Designing a minibinder against a SnoaL-like domain

The binder covers a largely hydrophobic stretch of beta strands, bordered by loops and charged side chains, on a SnoaL-like domain-containing protein from Actinomycetota.

Target sequence: MSALDAVTAWVGNYRAAWESNDPAAIGNLFTEDAAYFTEPYAKPWLGRDTIAAQWLKRKDTPATTTFQWHPVLVTEELAIVEATTTYTAPEPAIYHNLWLLRLDGSGQARQFTEWWMAEPAAAES

Starting binder, 82 residues: MKRKVKEALDRMLEKRGLTVEEVIELAFPKNPKAKEKFIGFLDHLEQFPDLTEEDIQALFIAALRIMRAYIENYDEIMKLAQ

This is the structural model for those sequences.
Amino acid sequence: MSALDAVTAWVGNYRAAWESNDPAAIGNLFTEDAAYFTEPYAKPWLGRDTIAAQWLKRKDTPATTTFQWHPVLVTEELAIVEATTTYTAPEPAIYHNLWLLRLDGSGQARQFTEWWMAEPAAAES
Amino acid sequence: MKRKVKEALDRMLEKRGLTVEEVIELAFPKNPKAKEKFIGFLDHLEQFPDLTEEDIQALFIAALRIMRAYIENYDEIMKLAQ
């Protein structure tokens, strides 16, 4: 499996976990000792169980969102993708992201960092 | 102090007579929160020793792109960055 194929599968699995909020799907994204940085300088959520708990505590209602992405960089050690999430509820919003991702040999993330920016006023998406 | 990302970006910008800090100041002249967030991303990249110079350039451009709404003179900044 190429590095690009692994990243593509992971992002698809992330979106599926996001849409379902299934604890098993969330957990399967990450290694047991994974670090999830919700911002580069934030204290990470450490470990699969903590990540799942924090995700479910803060979960979205994804039926009101669209999601588009493309790769920016894919190496054996690091993948970076650009993503755009558009919310229609509870309020219209557009978020632009860079996701930094380190996958292991099983395709689980040992590290995932989100770097996001909200548009201050969305006239169109 | 790690400087790989900074040095790669300064090398890219040398033909413009600019440093990465100068481009950042031009991009975010009146928005210190946006500037701080952008600098934080670049600082985070220093943790990835395997990035090539080309990777760093692509990521700099991608980061500017996602912050378009906060960048004064975006088209001119992107010309400088490329």
């Amino acid at each position: 499996m190429s590095a690009l194929d692994a990243v593509t599968a992971w992002v698809g699995n992330y979106r599926a976990a996001w849409e379902s909020n299934d604890p098993a799907a969330i957990g399967n994204l990450f290694t047991e000792d994974a670090a999830y940085f919700t911002e580069p300088y934030a204290k990470p959520w450490l470990g699969r169980d903590t990540i799942a708990a924090q995700w479910l505590k803060r979960k979205d209602t994804p039926a009101t969102t669209t999601f588009q992405w493309h790769p920016v960089l894919v190496t054996e050690e690091l993948a970076i993708v650009e993503a755009t999430t558009t919310y229609t509820a509870p309020e219209p919003a557009i978020y632009h992201n860079l996701w930094l991702l380190r996958l292991d040999g099983s395709g689980q993330a040992r590290q995932f960092t989100e770097w996001w920016m909200a548009e201050p006023a969305a006239a169109e998406s | 102090m790690k400087r790989k990302v900074k040095e790669a970006l300064d090398r890219m910008l040398e033909k413009r007579g600019l440093t990465v800090e100068e481009v950042i100041e031009l991009a975010f002249p009146k928005n210190p929160k946006a500037k701080e967030k952008f600098i934080g991303f670049l600082d985070h990249l220093e943790q990835f020793p395997d990035l090539t110079e080309e990777d760093i350039q692509a990521l700099f451009i991608a980061a500017l792109r996602i912050m378009r709404a906060y960048i004064e003179n975006y088209d001119e900044i992107m010309k400088l960055a490329q």

The binder's third and fourth helices lie across target Leu98, Leu100, Trp115 and Met117. At the margins, binder Lys37 and Arg65 form salt bridges with target Glu39 and Glu82, respectively. All structures and outcomes here are predictions from a model, untested by experiment. Each design mutates the running best, initially the starting binder, and is compared with it.

In the first design, aspartate 43 to valine renders the binder about as sticky as before, by prediction. On helix 3, the aspartate hydrogen-bonds to target Tyr41, whereas valine finds no lasting partner. That bond appears dispensable here, but the running best keeps Asp43.

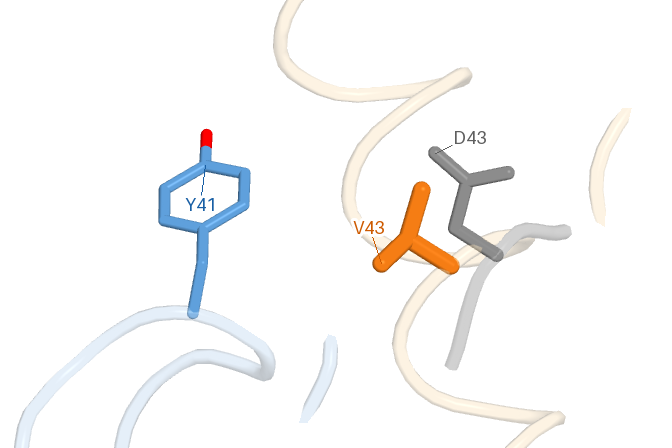
Aspartate 43 to valine near target Tyr41, with the old side chain gray, the new one orange and the target's residues blue. Throughout, dashed lines are the polar contacts of just the one model drawn; the description keeps to bonds found in a majority of the models.

Introduced together, glycine 40 to glutamine and isoleucine 66 to alanine give a predicted affinity that is conserved. Binder Gln40 reaches target Tyr41, while Ala66, on helix 4, gives up most of isoleucine's contact with target Glu82, His96, Asn97, Leu98 and Trp115. A gain may offset a loss. Neither mutation is kept.

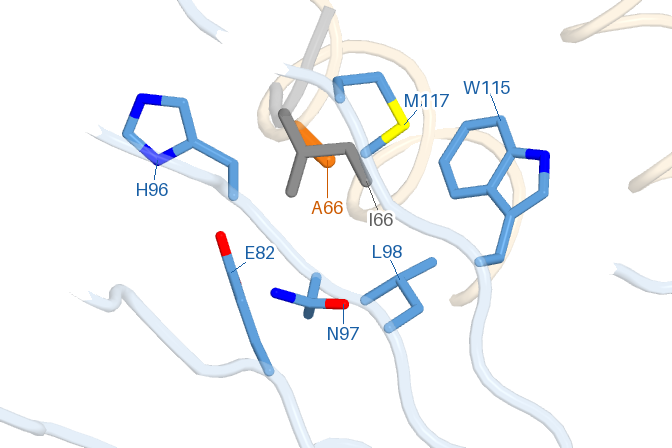
Isoleucine 66 to alanine among target Glu82, His96, Leu98 and Trp115.

Introducing phenylalanine 41 to asparagine, leucine 51 to phenylalanine and alanine 69 to isoleucine is expected to lower binding. Binder Asn41 loses the ring's contacts with target Leu98 and Leu100, although binder Phe51 reaches target Leu78 and Leu100, and Ile69 adds target Glu119. A polar amide over a hydrophobic patch is a plausible, unproven cause. All three are dropped.

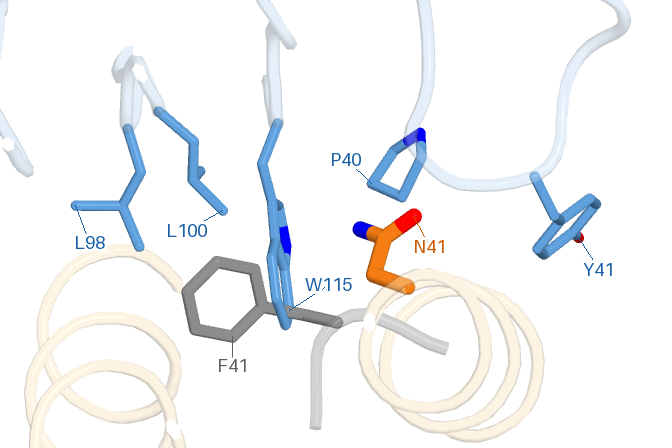
Phenylalanine 41 to asparagine near target Leu98, Leu100 and Trp115.

Histidine 44 to phenylalanine is a predicted gain for binding. This helix 3 position loses a hydrogen bond to target Thr113 but still touches it and Pro40, and adds packing and a backbone hydrogen bond with target Tyr41. A larger, nonpolar ring seems to suit this site. The design becomes the running best.

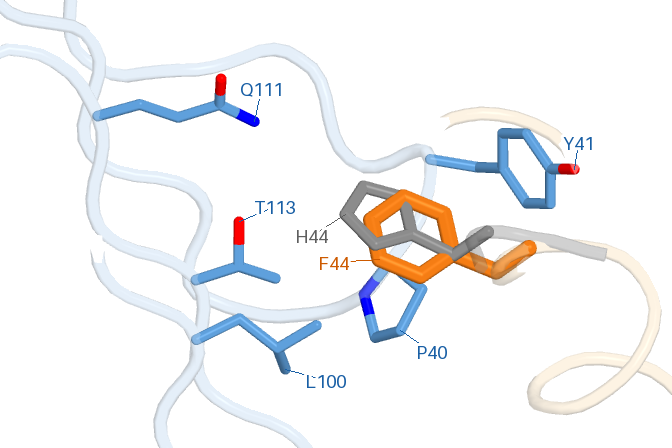
Histidine 44 to phenylalanine beside target Pro40, Tyr41 and Thr113.

In the model, aspartate 50 to tryptophan renders the binder far less sticky. This loop residue goes from grazing target Glu77 to resting on Glu77, Leu78 and Arg102. Meanwhile, binder Asp43, Phe44 and Gln47 each lose an interaction with target Tyr41, so the ring may be accommodated at a cost elsewhere. The design is set aside.

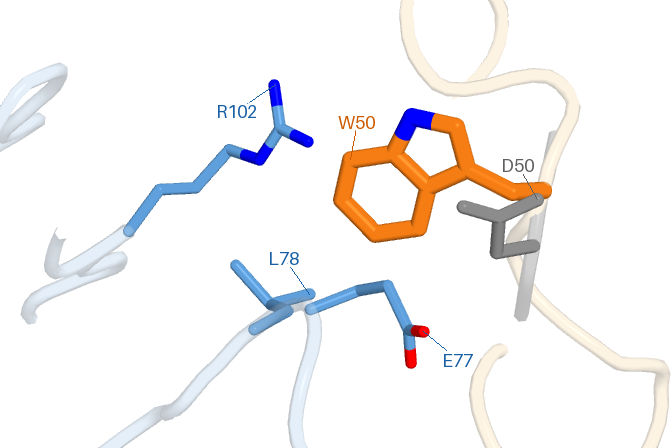
Aspartate 50 to tryptophan near target Glu77, Leu78 and Arg102.

Together, phenylalanine 38 to leucine and alanine 69 to glycine give an improved computed affinity. Binder position 38 only brushes target Trp115 before and after, and Gly69 has less contact with target Pro120 than alanine does. These contacts do not explain the gain. Both mutations are carried forward.

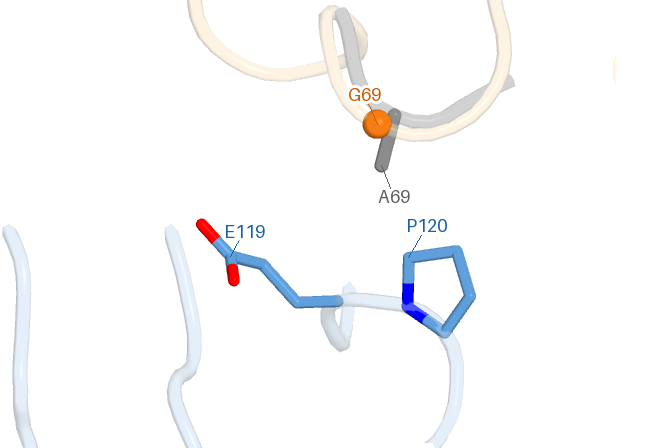
Alanine 69 to glycine near target Glu119 and Pro120.

Introducing alanine 63 to leucine and tyrosine 70 to leucine is predicted to lower binding sharply. On helix 4, Leu63 adds target Leu98 to its contact with Trp115. Binder Leu70 still touches target Met117 and Pro120 but lacks tyrosine's hydrogen bond to the Ala118 backbone. That loss or crowding at position 63 could be responsible, and neither mutation is kept.

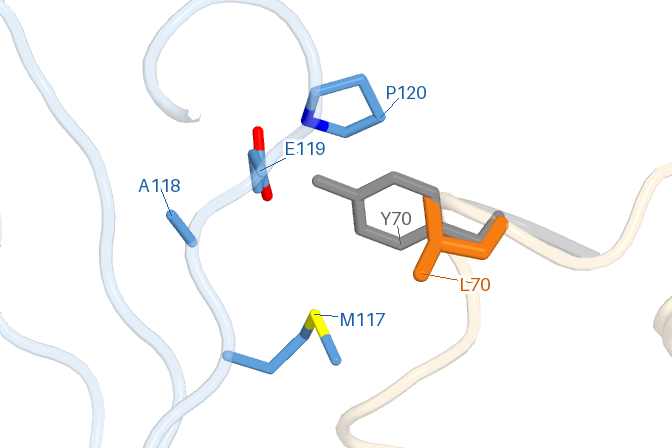
Tyrosine 70 to leucine beside target Met117, Ala118 and Pro120.

Phenylalanine 44 to leucine, paired with leucine 45 to histidine, is a modelled loss for binding. Binder Leu44 retains target Pro40 and Tyr41 but no longer reaches Thr113. Position 45 has no consistent target contact in either form, so any effect there is probably indirect. The pair is discarded.

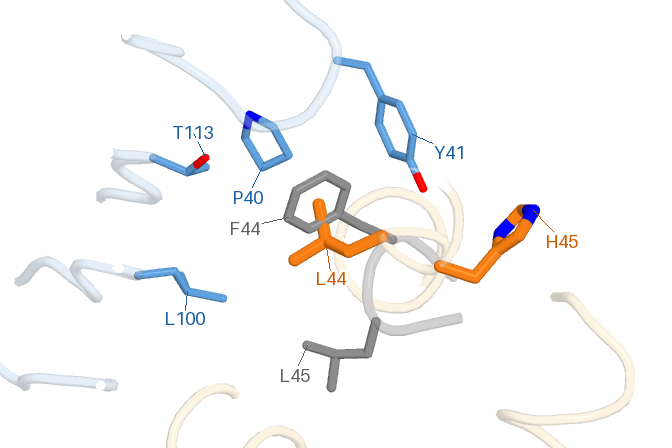
Phenylalanine 44 to leucine and leucine 45 to histidine, with target Pro40, Tyr41 and Thr113.

In the next design, leucine 38 to phenylalanine and isoleucine 66 to glutamate are predicted to render the binder much less sticky. Binder position 38 still only skims target Trp115. Glu66 loses contact with target Asn97 and Trp115 and brings a negative charge close to Glu82, making repulsion the likelier explanation. The running best stands.

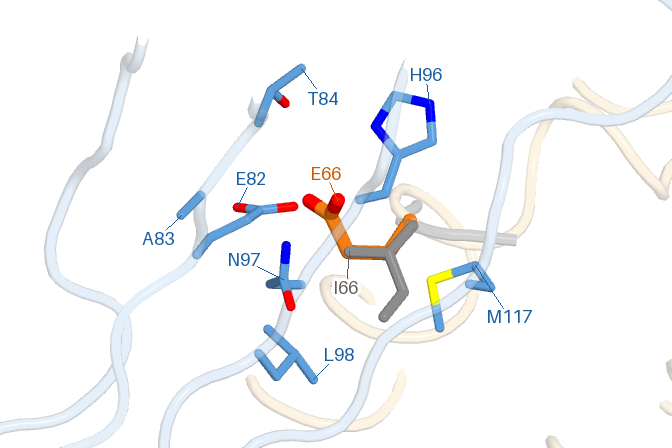
Isoleucine 66 to glutamate near target Glu82, His96 and Leu98.

Introduced into the binder, aspartate 43 to glutamate gives a compromised predicted affinity. The hydrogen bond to target Tyr41 disappears, as does binder Gln47's contact with that ring. Valine gives up the same bond harmlessly in the starting binder, so the bond alone does not explain this result. Asp43 stays.

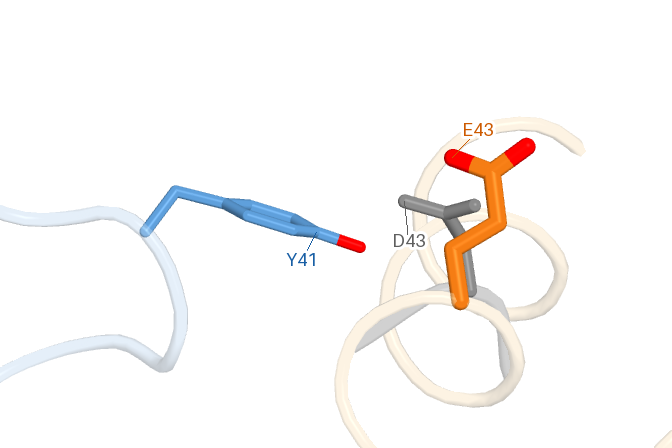
Aspartate 43 to glutamate beside target Tyr41.

Introducing alanine 62 to phenylalanine is expected to lower binding greatly. On helix 4, the alanine fits against target Val72 and Leu98. The ring trades Leu98 for target Glu82, while binder Arg65 loses its packing there. The site probably lacks room for so large a group, and Ala62 is retained.

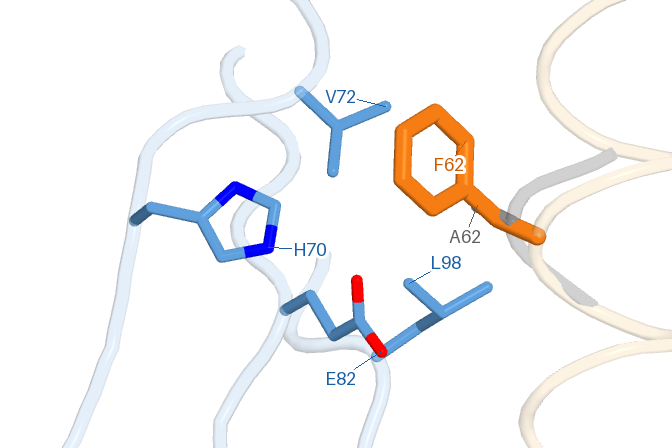
Alanine 62 to phenylalanine among target Val72, Glu82 and Leu98.

Arginine 68 to leucine is a computed loss for binding. The binder's arginine lies against target His96, which leucine hardly reaches. Side-chain length may matter at this edge, and the running best keeps Arg68.

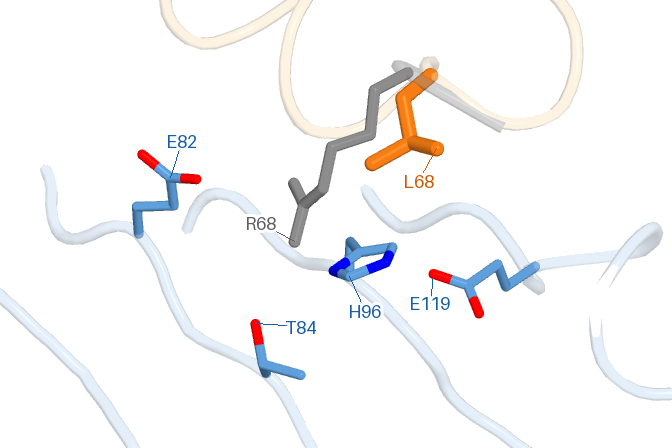
Arginine 68 to leucine near target Glu82, His96 and Glu119.

In the model, glutamine 47 to lysine, alanine 63 to glutamine and tyrosine 70 to valine render the binder far less sticky. Lys47 lets go of target Tyr41, Gln63 shifts from target Trp115 to Leu98, and Val70 lacks the hydrogen bond to target Ala118. Binder Lys37 and Ile66 also lose contact with Trp115. No single mutation can be blamed, and none is kept.

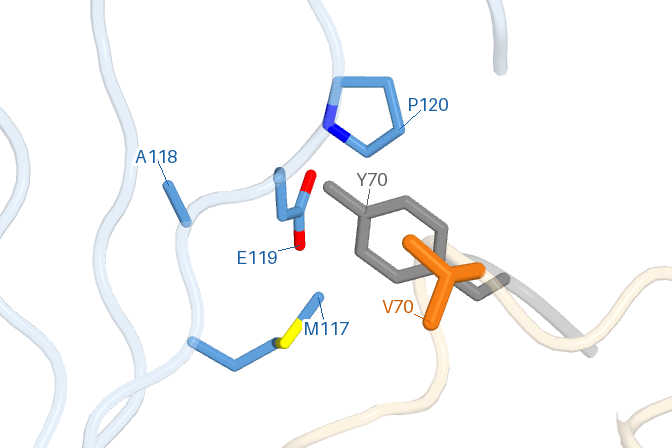
Tyrosine 70 to valine beside target Met117, Ala118 and Pro120.

Combined, leucine 26 to lysine, glycine 40 to serine and aspartate 50 to tryptophan give an improved predicted affinity. Lys26, on helix 2, makes no lasting target contact, and Ser40 just grazes target Glu39. Trp50 replaces aspartate's salt bridge to target Arg102 with packing against Leu78 and Arg102. Since tryptophan alone fares so poorly earlier, its effect seems to depend on the accompanying or intervening mutations. All three enter the running best.

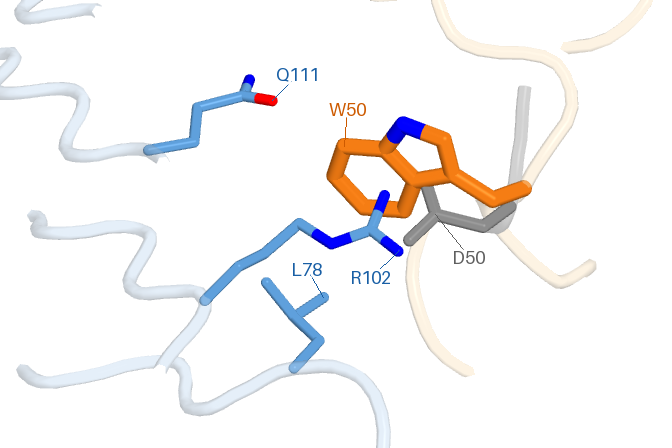
Aspartate 50 to tryptophan near target Leu78, Arg102 and Gln111, with the old binder laid onto the new pose.

Introducing isoleucine 66 to phenylalanine and methionine 67 to valine is predicted to lower binding. Binder Phe66 gains target Leu98 and Trp116 but loses Glu82, while Val67 leaves target Trp115 and scarcely meets Met117. The binder also shifts on the target. Extra bulk at 66 or shorter reach at 67 could be at fault, and both are dropped.

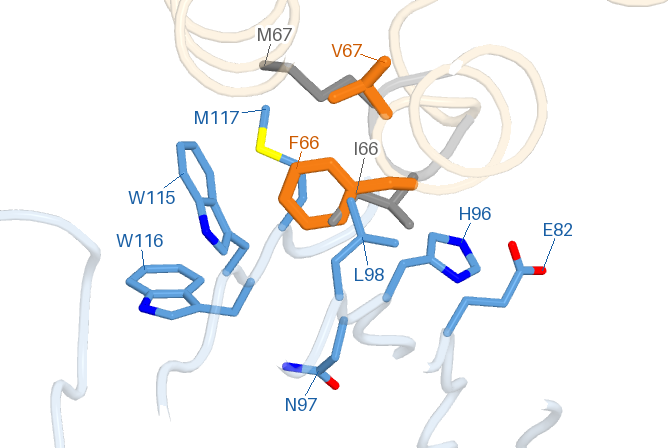
Isoleucine 66 to phenylalanine and methionine 67 to valine, with target His96, Leu98, Trp115 and Met117.

Tryptophan 50 to arginine with methionine 67 to leucine is binding-neutral in the model. Binder Arg50 exchanges packing against target Leu78 and Arg102 for a salt bridge with Glu77, perhaps an even trade. Leu67 preserves methionine's contacts with target Trp115 and Met117. The running best is unchanged.

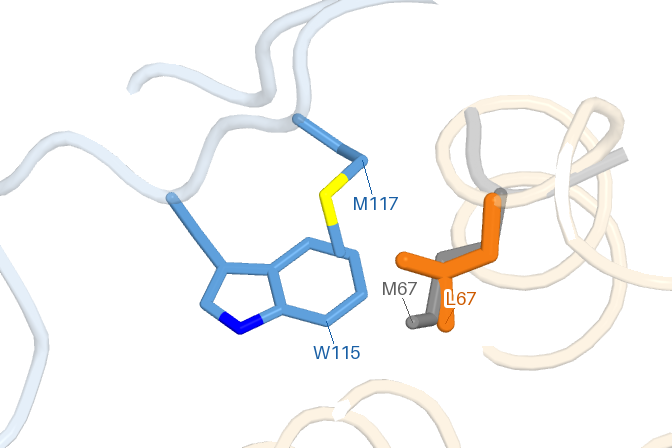
Methionine 67 to leucine beside target Trp115 and Met117.

The best design overall differs from the start by Lys26, Leu38, Ser40, Phe44, Trp50 and Gly69. It is predicted to bind far better, with a confidently modelled interface.

Its sequence: MKRKVKEALDRMLEKRGLTVEEVIEKAFPKNPKAKEKLISFLDFLEQFPWLTEEDIQALFIAALRIMRGYIENYDEIMKLAQ

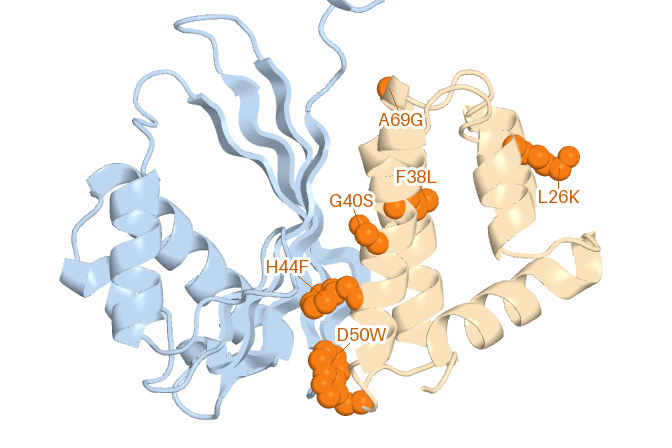
The final complex, with the target pale blue, the binder pale orange and side chains that differ from the start as orange spheres.

The predictions favor a hydrophobic core, with binder Phe41, Leu59, Ile66 and Met67 covering the strands around target Leu98 and Trp115. Phenylalanine at binder position 44, beside target Tyr41 and Thr113, is the one gain traced to a single mutation. Position 62 favors a small side chain and position 68 its arginine. Evidence from combined mutations also supports Ala63, Tyr70 with its bond to the target backbone, and methionine or leucine at 67. At the rim, binder Lys37 and Arg65 pair with target glutamates, while position 50 accepts tryptophan or arginine in a suitable background.

The predictions disfavor a bulky ring at binder position 62 and glutamate at 43. With less certainty, they also argue against a polar residue at 41, a negative charge at 66 facing target Glu82, and an aliphatic replacement for Tyr70.